Designing a minibinder against a phage gp6-like head-tail connector protein

The surface this binder covers is an acidic stretch near the N-terminus of a phage gp6-like head-tail connector protein from Eubacteriales. It runs along one helix, through a loop and into the next helix. The binder, 72 residues long, meets it with its own second and third helices. Nothing here has been assayed: the structures and all effects on binding are computed predictions.

Target sequence: MGTMIDEILEELTIELEVTEDSDIALLTSKIKGAIREVKLARKYKGKTDTYIEEDIQSYYSNIKNLAAYDFCLVGGEFQTSHSENGISRSFADRNDCFDGVLPIAEIN

Starting binder: SRQLMAAIEAYMEGQITAIVRRNANNERQMRQDLLVLIRRVRAENGLSDAEYKEASKALVKIYKAVKARLAQ

Predicted structure:
Amino acid sequence: MGTMIDEILEELTIELEVTEDSDIALLTSKIKGAIREVKLARKYKGKTDTYIEEDIQSYYSNIKNLAAYDFCLVGGEFQTSHSENGISRSFADRNDCFDGVLPIAEIN
Amino acid sequence: SRQLMAAIEAYMEGQITAIVRRNANNERQMRQDLLVLIRRVRAENGLSDAEYKEASKALVKIYKAVKARLAQ
């Protein structure tokens, strides 16, 4: 778990060009929040900690994208730069970050 | 130490300049090369967690400066 946070932080600081300690702390907080949200969406009720730690690795991209989305939204630095990507809100729909994140109860 | 960190920053500036130039049209590959660079710096110099954090911040600062300079 700590390794995933550190790896995502390494990637996002480069991608988002983050240099200030306050922004690094905020980004770390968004990564932790994203992990919690993806865990909730997966509905791990009754699963062991070991199972959850292994399974959550499959959602690395979802967690990274959600953390980036939430970080950039808070920063107020989002640009309407994606005329090719649609610009109704200047950003992708937050729900797209959960693509492929299905509740385990539905997988029974 | 301060001397080690200064040497690392000087080394990274040259490497980052080369990375940006060779990947001018492939930002994804550029970012991957930067990750390889910072991880190599950590491993080769045995950086503590605190030193690694500082080196990572320096890498991003240098990267931004190099991109801005080479875009002109």

On the target, the first helix presents Glu10, Glu11, Thr13, Ile14 and Glu15, the loop Glu17 and Thr19, and the next helix Asp21 and Ile24. Each mutant is made from, and compared with, the best design so far, called the parent. Substitutions are always in the binder, and the residues they touch belong to the target.

Mutant 1. Lys61Arg + Tyr63Phe alters the third helix, where Lys61 rests on Thr19 and Tyr63 grazes Ile14 and Glu17. The mutation is predicted to compromise affinity severely. No reliable bound arrangement emerges, so the parent stays. Both substitutions look conservative, and the old contacts do not explain so large a loss.

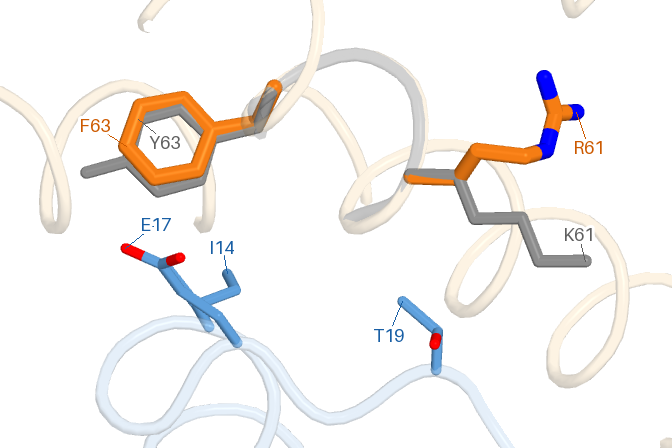
Lys61Arg + Tyr63Phe on the parent's pose, with old side chains gray, new ones orange, and target Ile14, Glu17 and Thr19 blue. Only one of the repeated predictions is pictured each time, with dashes for its possible hydrogen bonds; the description keeps to bonds found in a majority of the models.

Mutant 2. Val60Leu + Lys64Asp replaces a valine nestled against Ile14, Glu17 and Thr19, and a lysine lying along Glu17. With this pair, affinity will probably fall sharply. The complex cannot be modelled with confidence, and the parent is kept. Leucine may crowd a snug site, or aspartate may repel Glu17.

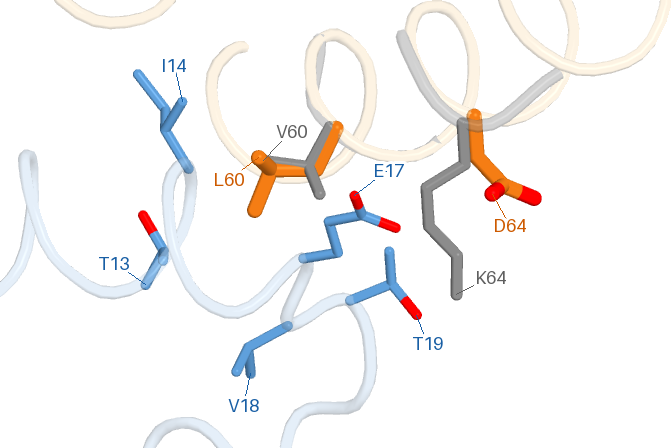
Val60Leu + Lys64Asp on the parent's pose, near target Ile14, Glu17 and Thr19.

Mutant 3. In Tyr63Glu + Lys67Leu, the outgoing tyrosine brushes Ile14 and Glu17, and the lysine forms a salt bridge with Glu17. Relative to the parent, predicted affinity decreases greatly. The binder finds no dependable position, and the mutant is dropped. Removing a positive charge while adding a negative one probably suits this acidic loop poorly.

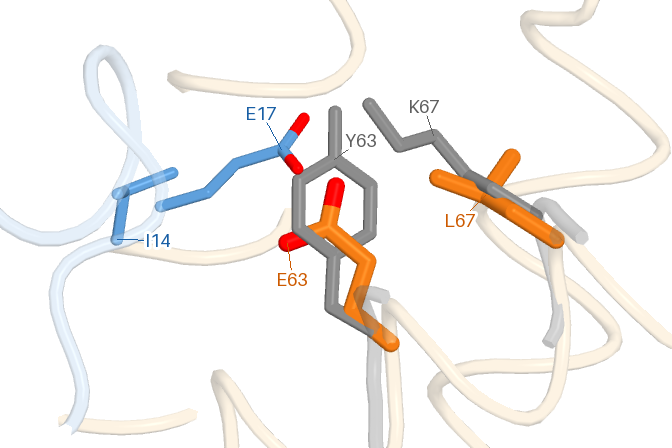
Tyr63Glu + Lys67Leu on the parent's pose, beside target Ile14 and Glu17.

Mutant 4. Arg31His + Lys61Glu changes Arg31, which lies against Ile14 and Glu15 from the second helix, and Lys61, over Thr19. The mutation boosts predicted affinity, and this becomes the parent. Both new residues keep their predecessors' partners, so the contacts do not explain the gain. Neither old residue made a salt bridge to the target, which may be why their charges can be spared.

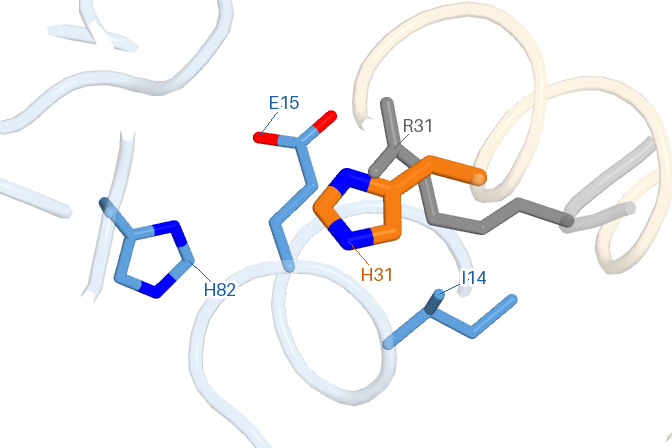
Arg31His, with target Ile14, Glu15 and His82.

Mutant 5. Glu27Arg + Glu61Lys reverses two charges: Glu27 sits near the like-charged Glu17, and Glu61 touches Thr19. After these reversals, affinity will probably drop steeply. No trustworthy complex is obtained, and the parent stands. Relieving a repulsion looks helpful, so the contacts offer no explanation. Since the starting design accommodates Lys61, Arg27 is the likelier culprit, though it is not tested alone.

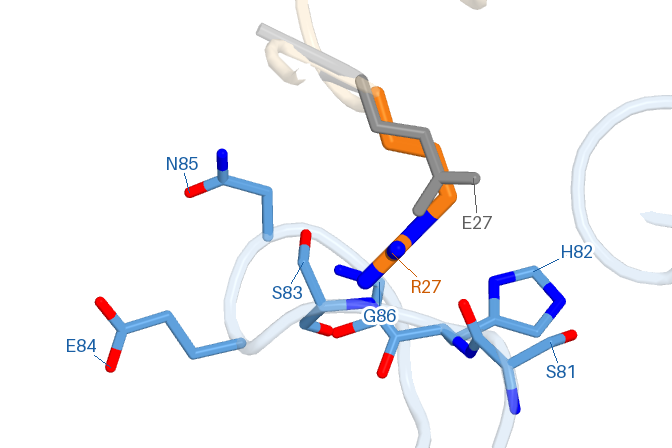
Glu27Arg on the parent's pose, with target residues Ser81 to Gly86.

Mutant 6. Ser56Phe replaces a small third-helix residue that has no lasting contact with the target. Against the parent, computed affinity increases, and the substitution is carried forward. Phe56 packs against Glu10 and Ile14, although Leu35 loses Glu11 and Lys57 loses Ile24. This single substitution earns the credit, probably by covering nonpolar surface that serine leaves open. Even a glutamate offers such surface, along the carbons beneath its charged tip.

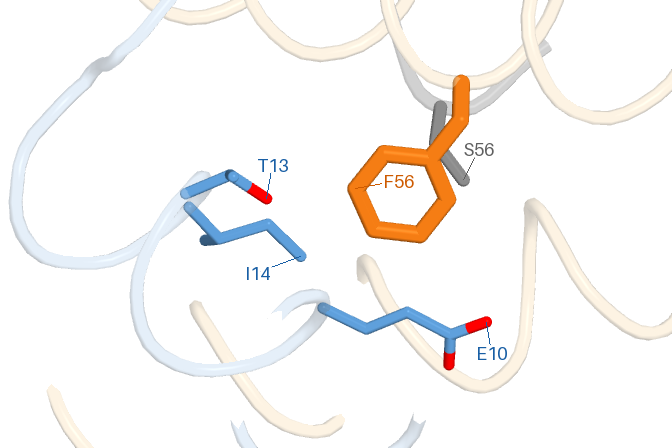
Ser56Phe, with target Glu10, Thr13 and Ile14.

Mutant 7. Ile38Ala + Glu61Trp shrinks a second-helix residue with no steady target partner and enlarges the one on Thr19. The mutation is predicted to boost affinity, giving a new parent. Ala38 stays clear of the target, Trp61 lies on Thr19, and Lys57 regains Ile24. Meanwhile Arg39 loses its salt bridge to Glu10, and Tyr63 and Lys64 ease away from Glu17. Shedding an acid near an acidic surface may help, as may repacking around Ala38, but the two cannot be separated.

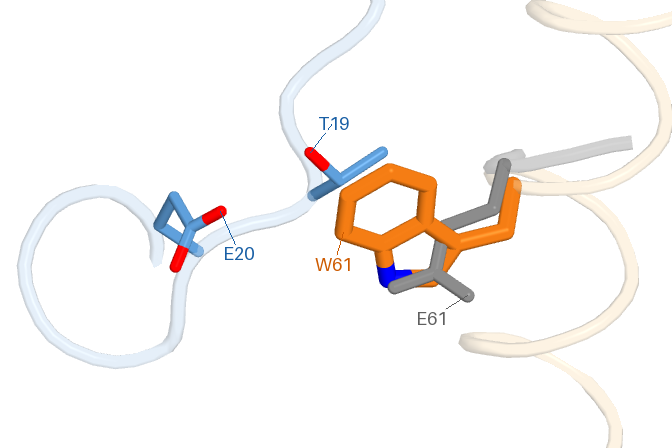
Glu61Trp, with target Thr19 and Glu20.

Mutant 8. Leu34Phe + Lys57Arg involves a leucine on Ile14 and a lysine that pairs with Asp21 while leaning on Ile24. With these substitutions, affinity will probably decrease considerably, so the parent remains. The new residues keep those partners, Arg39 recovers Glu10, and Phe56 reaches Thr13. However, Leu59 leaves Ile14 and Val60 leaves Glu17. The extra bulk may disturb the central packing.

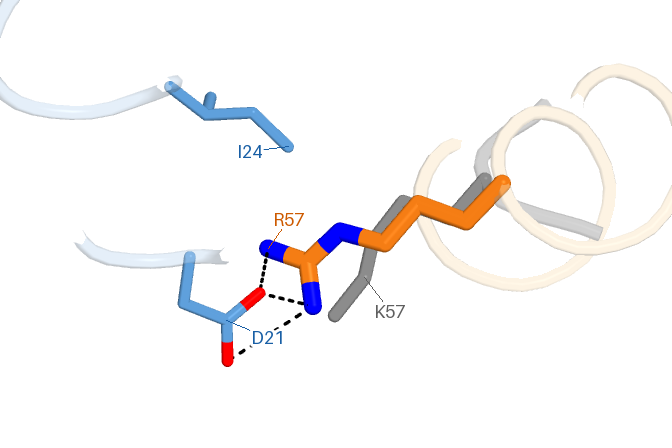
Lys57Arg, with target Asp21 and Ile24.

Mutant 9. Tyr52Asn + Lys57Glu changes Tyr52, which hydrogen-bonds to Glu10 and packs against it, and Lys57, the partner of Asp21 and Ile24. Compared with the parent, expected affinity decreases sharply. No convincing complex forms in the model, and the pair is discarded. Asparagine is probably too short to replace tyrosine, and glutamate would face Asp21 with the same charge.

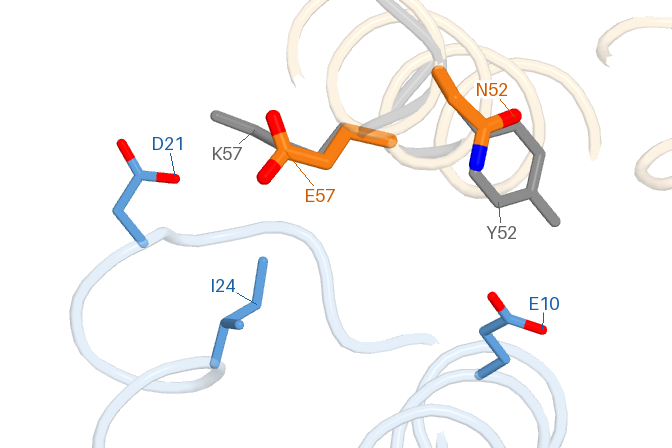
Tyr52Asn + Lys57Glu on the parent's pose, with target Glu10, Asp21 and Ile24.

Mutant 10. Phe56Tyr + Trp61Thr adds a hydroxyl to the ring on Glu10 and Ile14 and shortens the side chain on Thr19. The mutation compromises predicted affinity, and the parent is retained. Tyr56 keeps the packing and hydrogen-bonds to the backbone of Glu10, and Lys64 returns to Glu17, but Thr61 hardly reaches Thr19. Lost coverage there, or the cost of taking a hydroxyl out of water, may outweigh the new bond.

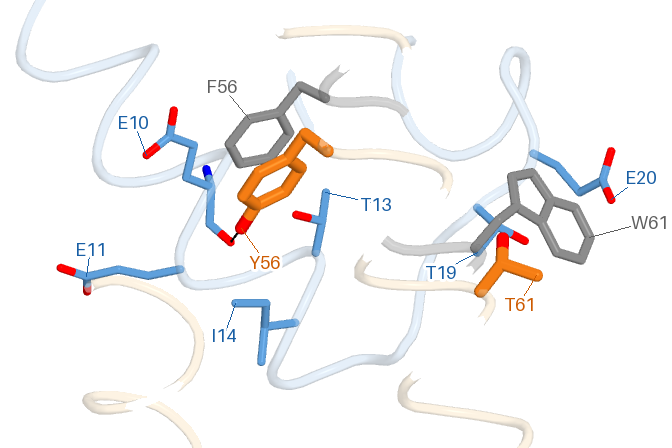
Phe56Tyr + Trp61Thr, with target Glu10, Ile14 and Thr19.

Mutant 11. Val60Gln puts a polar side chain in place of the valine now packed against Thr13, Glu17 and Thr19. With this substitution, affinity will probably fall a long way, and the parent stays. Gln60 hydrogen-bonds to Thr13 but gives up the packing. Lys57 also loses Ile24, and Glu27 comes close to Glu17. One hydrogen bond seems a poor exchange for a compact nonpolar fit, a reading consistent with the loss seen when Leu60 is present.

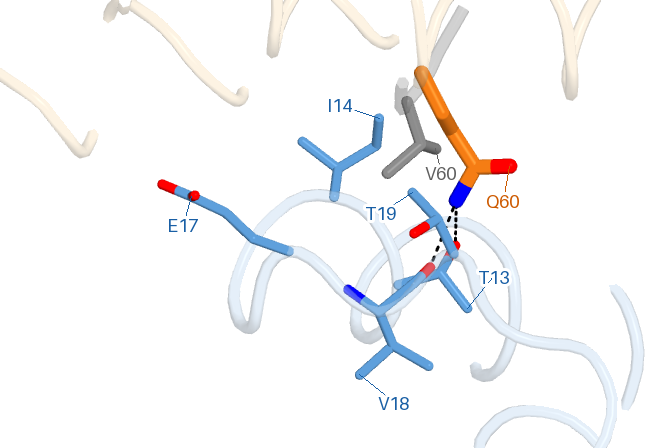
Val60Gln, with target Thr13, Ile14, Glu17 and Thr19.

Mutant 12. Tyr52Lys + Trp61Asp puts charges in place of the tyrosine bonded to Glu10 and the tryptophan on Thr19. Next to the parent, modelled affinity decreases greatly, and neither substitution is kept. Lys52 makes no steady contact, while Asp61 still touches Thr19. Arg42 bridges to Glu10 and some packing is gained, but Lys57 loses Ile24 and Tyr63 loses Ile14. Tyrosine's combination of ring and hydroxyl may be hard to replace, although Asp61 could share the blame.

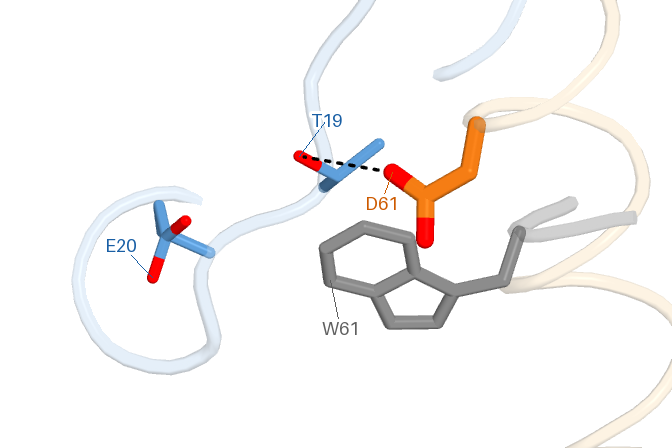
Trp61Asp, with target Thr19 and Glu20.

Mutant 13. Lys64Leu + Lys67Glu removes two lysines, the first skimming Glu17 and Thr19, the second salt-bridged to Glu17. The mutation is expected to compromise affinity heavily, leaving the parent in place. Leu64 packs on Glu17, but Glu67 sets a negative charge beside it. Val60 also loses Thr13, and Tyr63 loses Ile14. Turning an attraction into a repulsion is the likely cause.

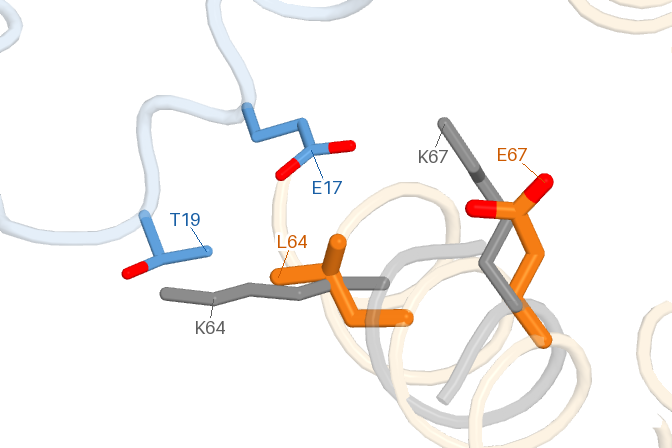
Lys64Leu + Lys67Glu, with target Glu17 and Thr19.

Mutant 14. Trp61Phe + Lys67Glu puts a smaller ring at the Thr19 contact and again reverses the charge paired with Glu17. In this case, affinity will probably decrease steeply, and the parent is unchanged. The binder shifts on the target: Phe61 has no steady partner, Glu67 only brushes Ser90, and Tyr63 leaves Ile14. Glu67 is common to this mutant and the previous one, which suggests that the lysine helps hold the binder at the loop.

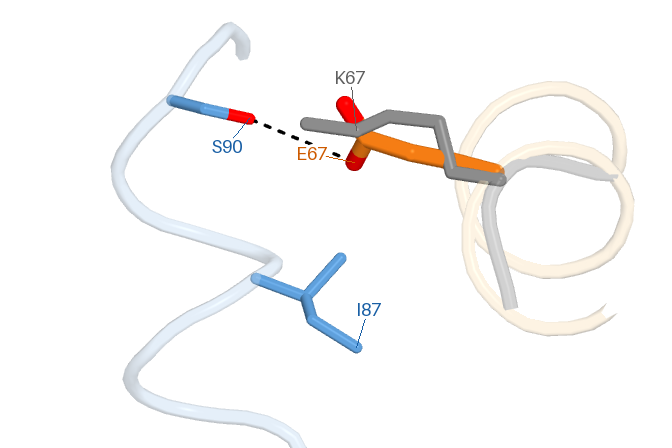
Lys67Glu, with the parent laid onto the mutant's pose, near target Ile87 and Ser90.

Mutant 15. Phe56Leu + Trp61Lys replaces two aromatic residues, one on Glu10 and Ile14, the other on Thr19. With the parent as reference, predicted affinity increases, and both substitutions are adopted. Leu56 packs on Glu10, Thr13 and Ile14, and Lys61 keeps Thr19. Salt bridges form from Arg39 to Glu10 and from Lys53 to Asp21, though Tyr63 loses Ile14 and Glu27 nears Glu17. Leucine may let the helices settle better, and lysine may complement the acidic surface.

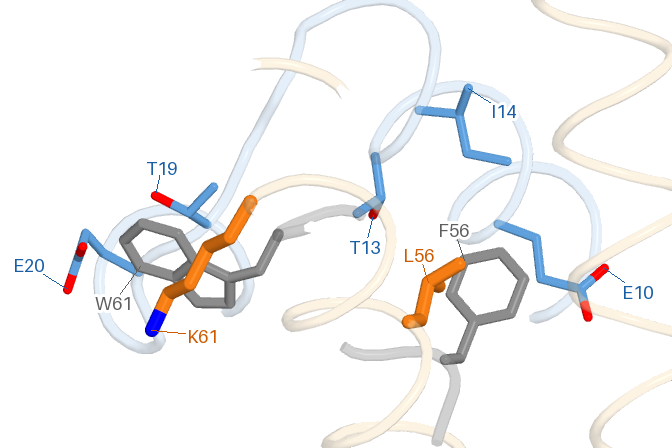
Phe56Leu + Trp61Lys, with target Glu10, Thr13, Ile14 and Thr19.

Mutant 16. Leu35Phe + Lys67Gln enlarges a leucine that touches Glu10, Glu11 and Ile14, and neutralizes the lysine paired with Glu17. The mutation is predicted to compromise affinity badly. The model cannot place the binder with confidence, and the parent is kept. Phenylalanine may be too bulky, and glutamine cannot form the salt bridge.

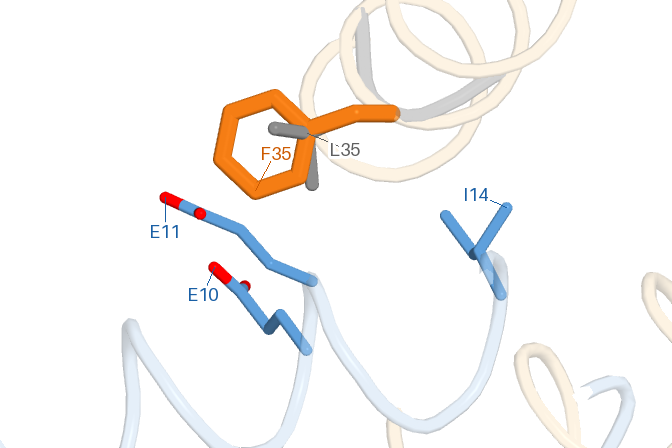
Leu35Phe + Lys67Gln on the parent's pose, with target Glu10, Glu11 and Ile14.

The best design is mutant 15, which has a confidently modelled interface and far better predicted affinity than the start. It carries Arg31His + Ile38Ala + Ser56Leu, with position 61 back at lysine.

Final binder: SRQLMAAIEAYMEGQITAIVRRNANNERQMHQDLLVLARRVRAENGLSDAEYKEALKALVKIYKAVKARLAQ

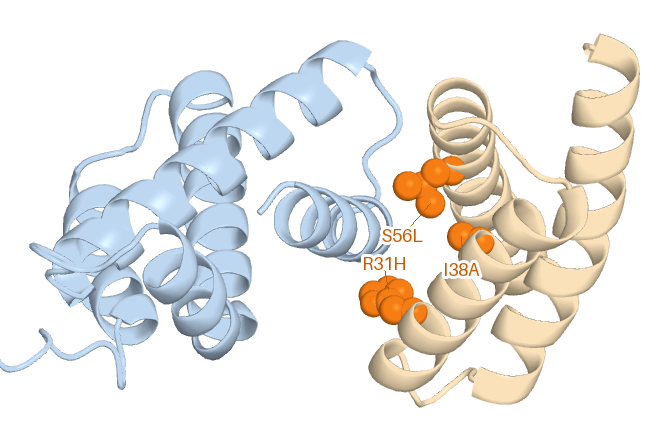
The final complex, with the target pale blue, the binder pale orange, and side chains that differ from the start as orange spheres.

For this target, the predictions favor a close nonpolar fit around its Ile14, supplied by binder His31, Leu34, Leu35, Leu56, Leu59 and Val60. Single substitutions give the firmest evidence: position 56 does better with a sizeable hydrophobic side chain than with serine, and position 60 prefers compact valine to glutamine.

Around that core, the predictions favor partners for the target's acids: binder Tyr52 and Arg39 at Glu10, Lys53 and Lys57 at Asp21, and Lys67 at Glu17, with Tyr63 and Lys64 packed alongside. Position 61, over Thr19, is more permissive, with glutamate, tryptophan and lysine each appearing in an improved design.

The predictions argue against replacing Tyr52 or Lys67, placing acids opposite Glu17 or Asp21, and enlarging positions 34, 35 or 60, although most of these warnings rest on paired substitutions. They also disfavor giving up packing to gain a single hydrogen bond.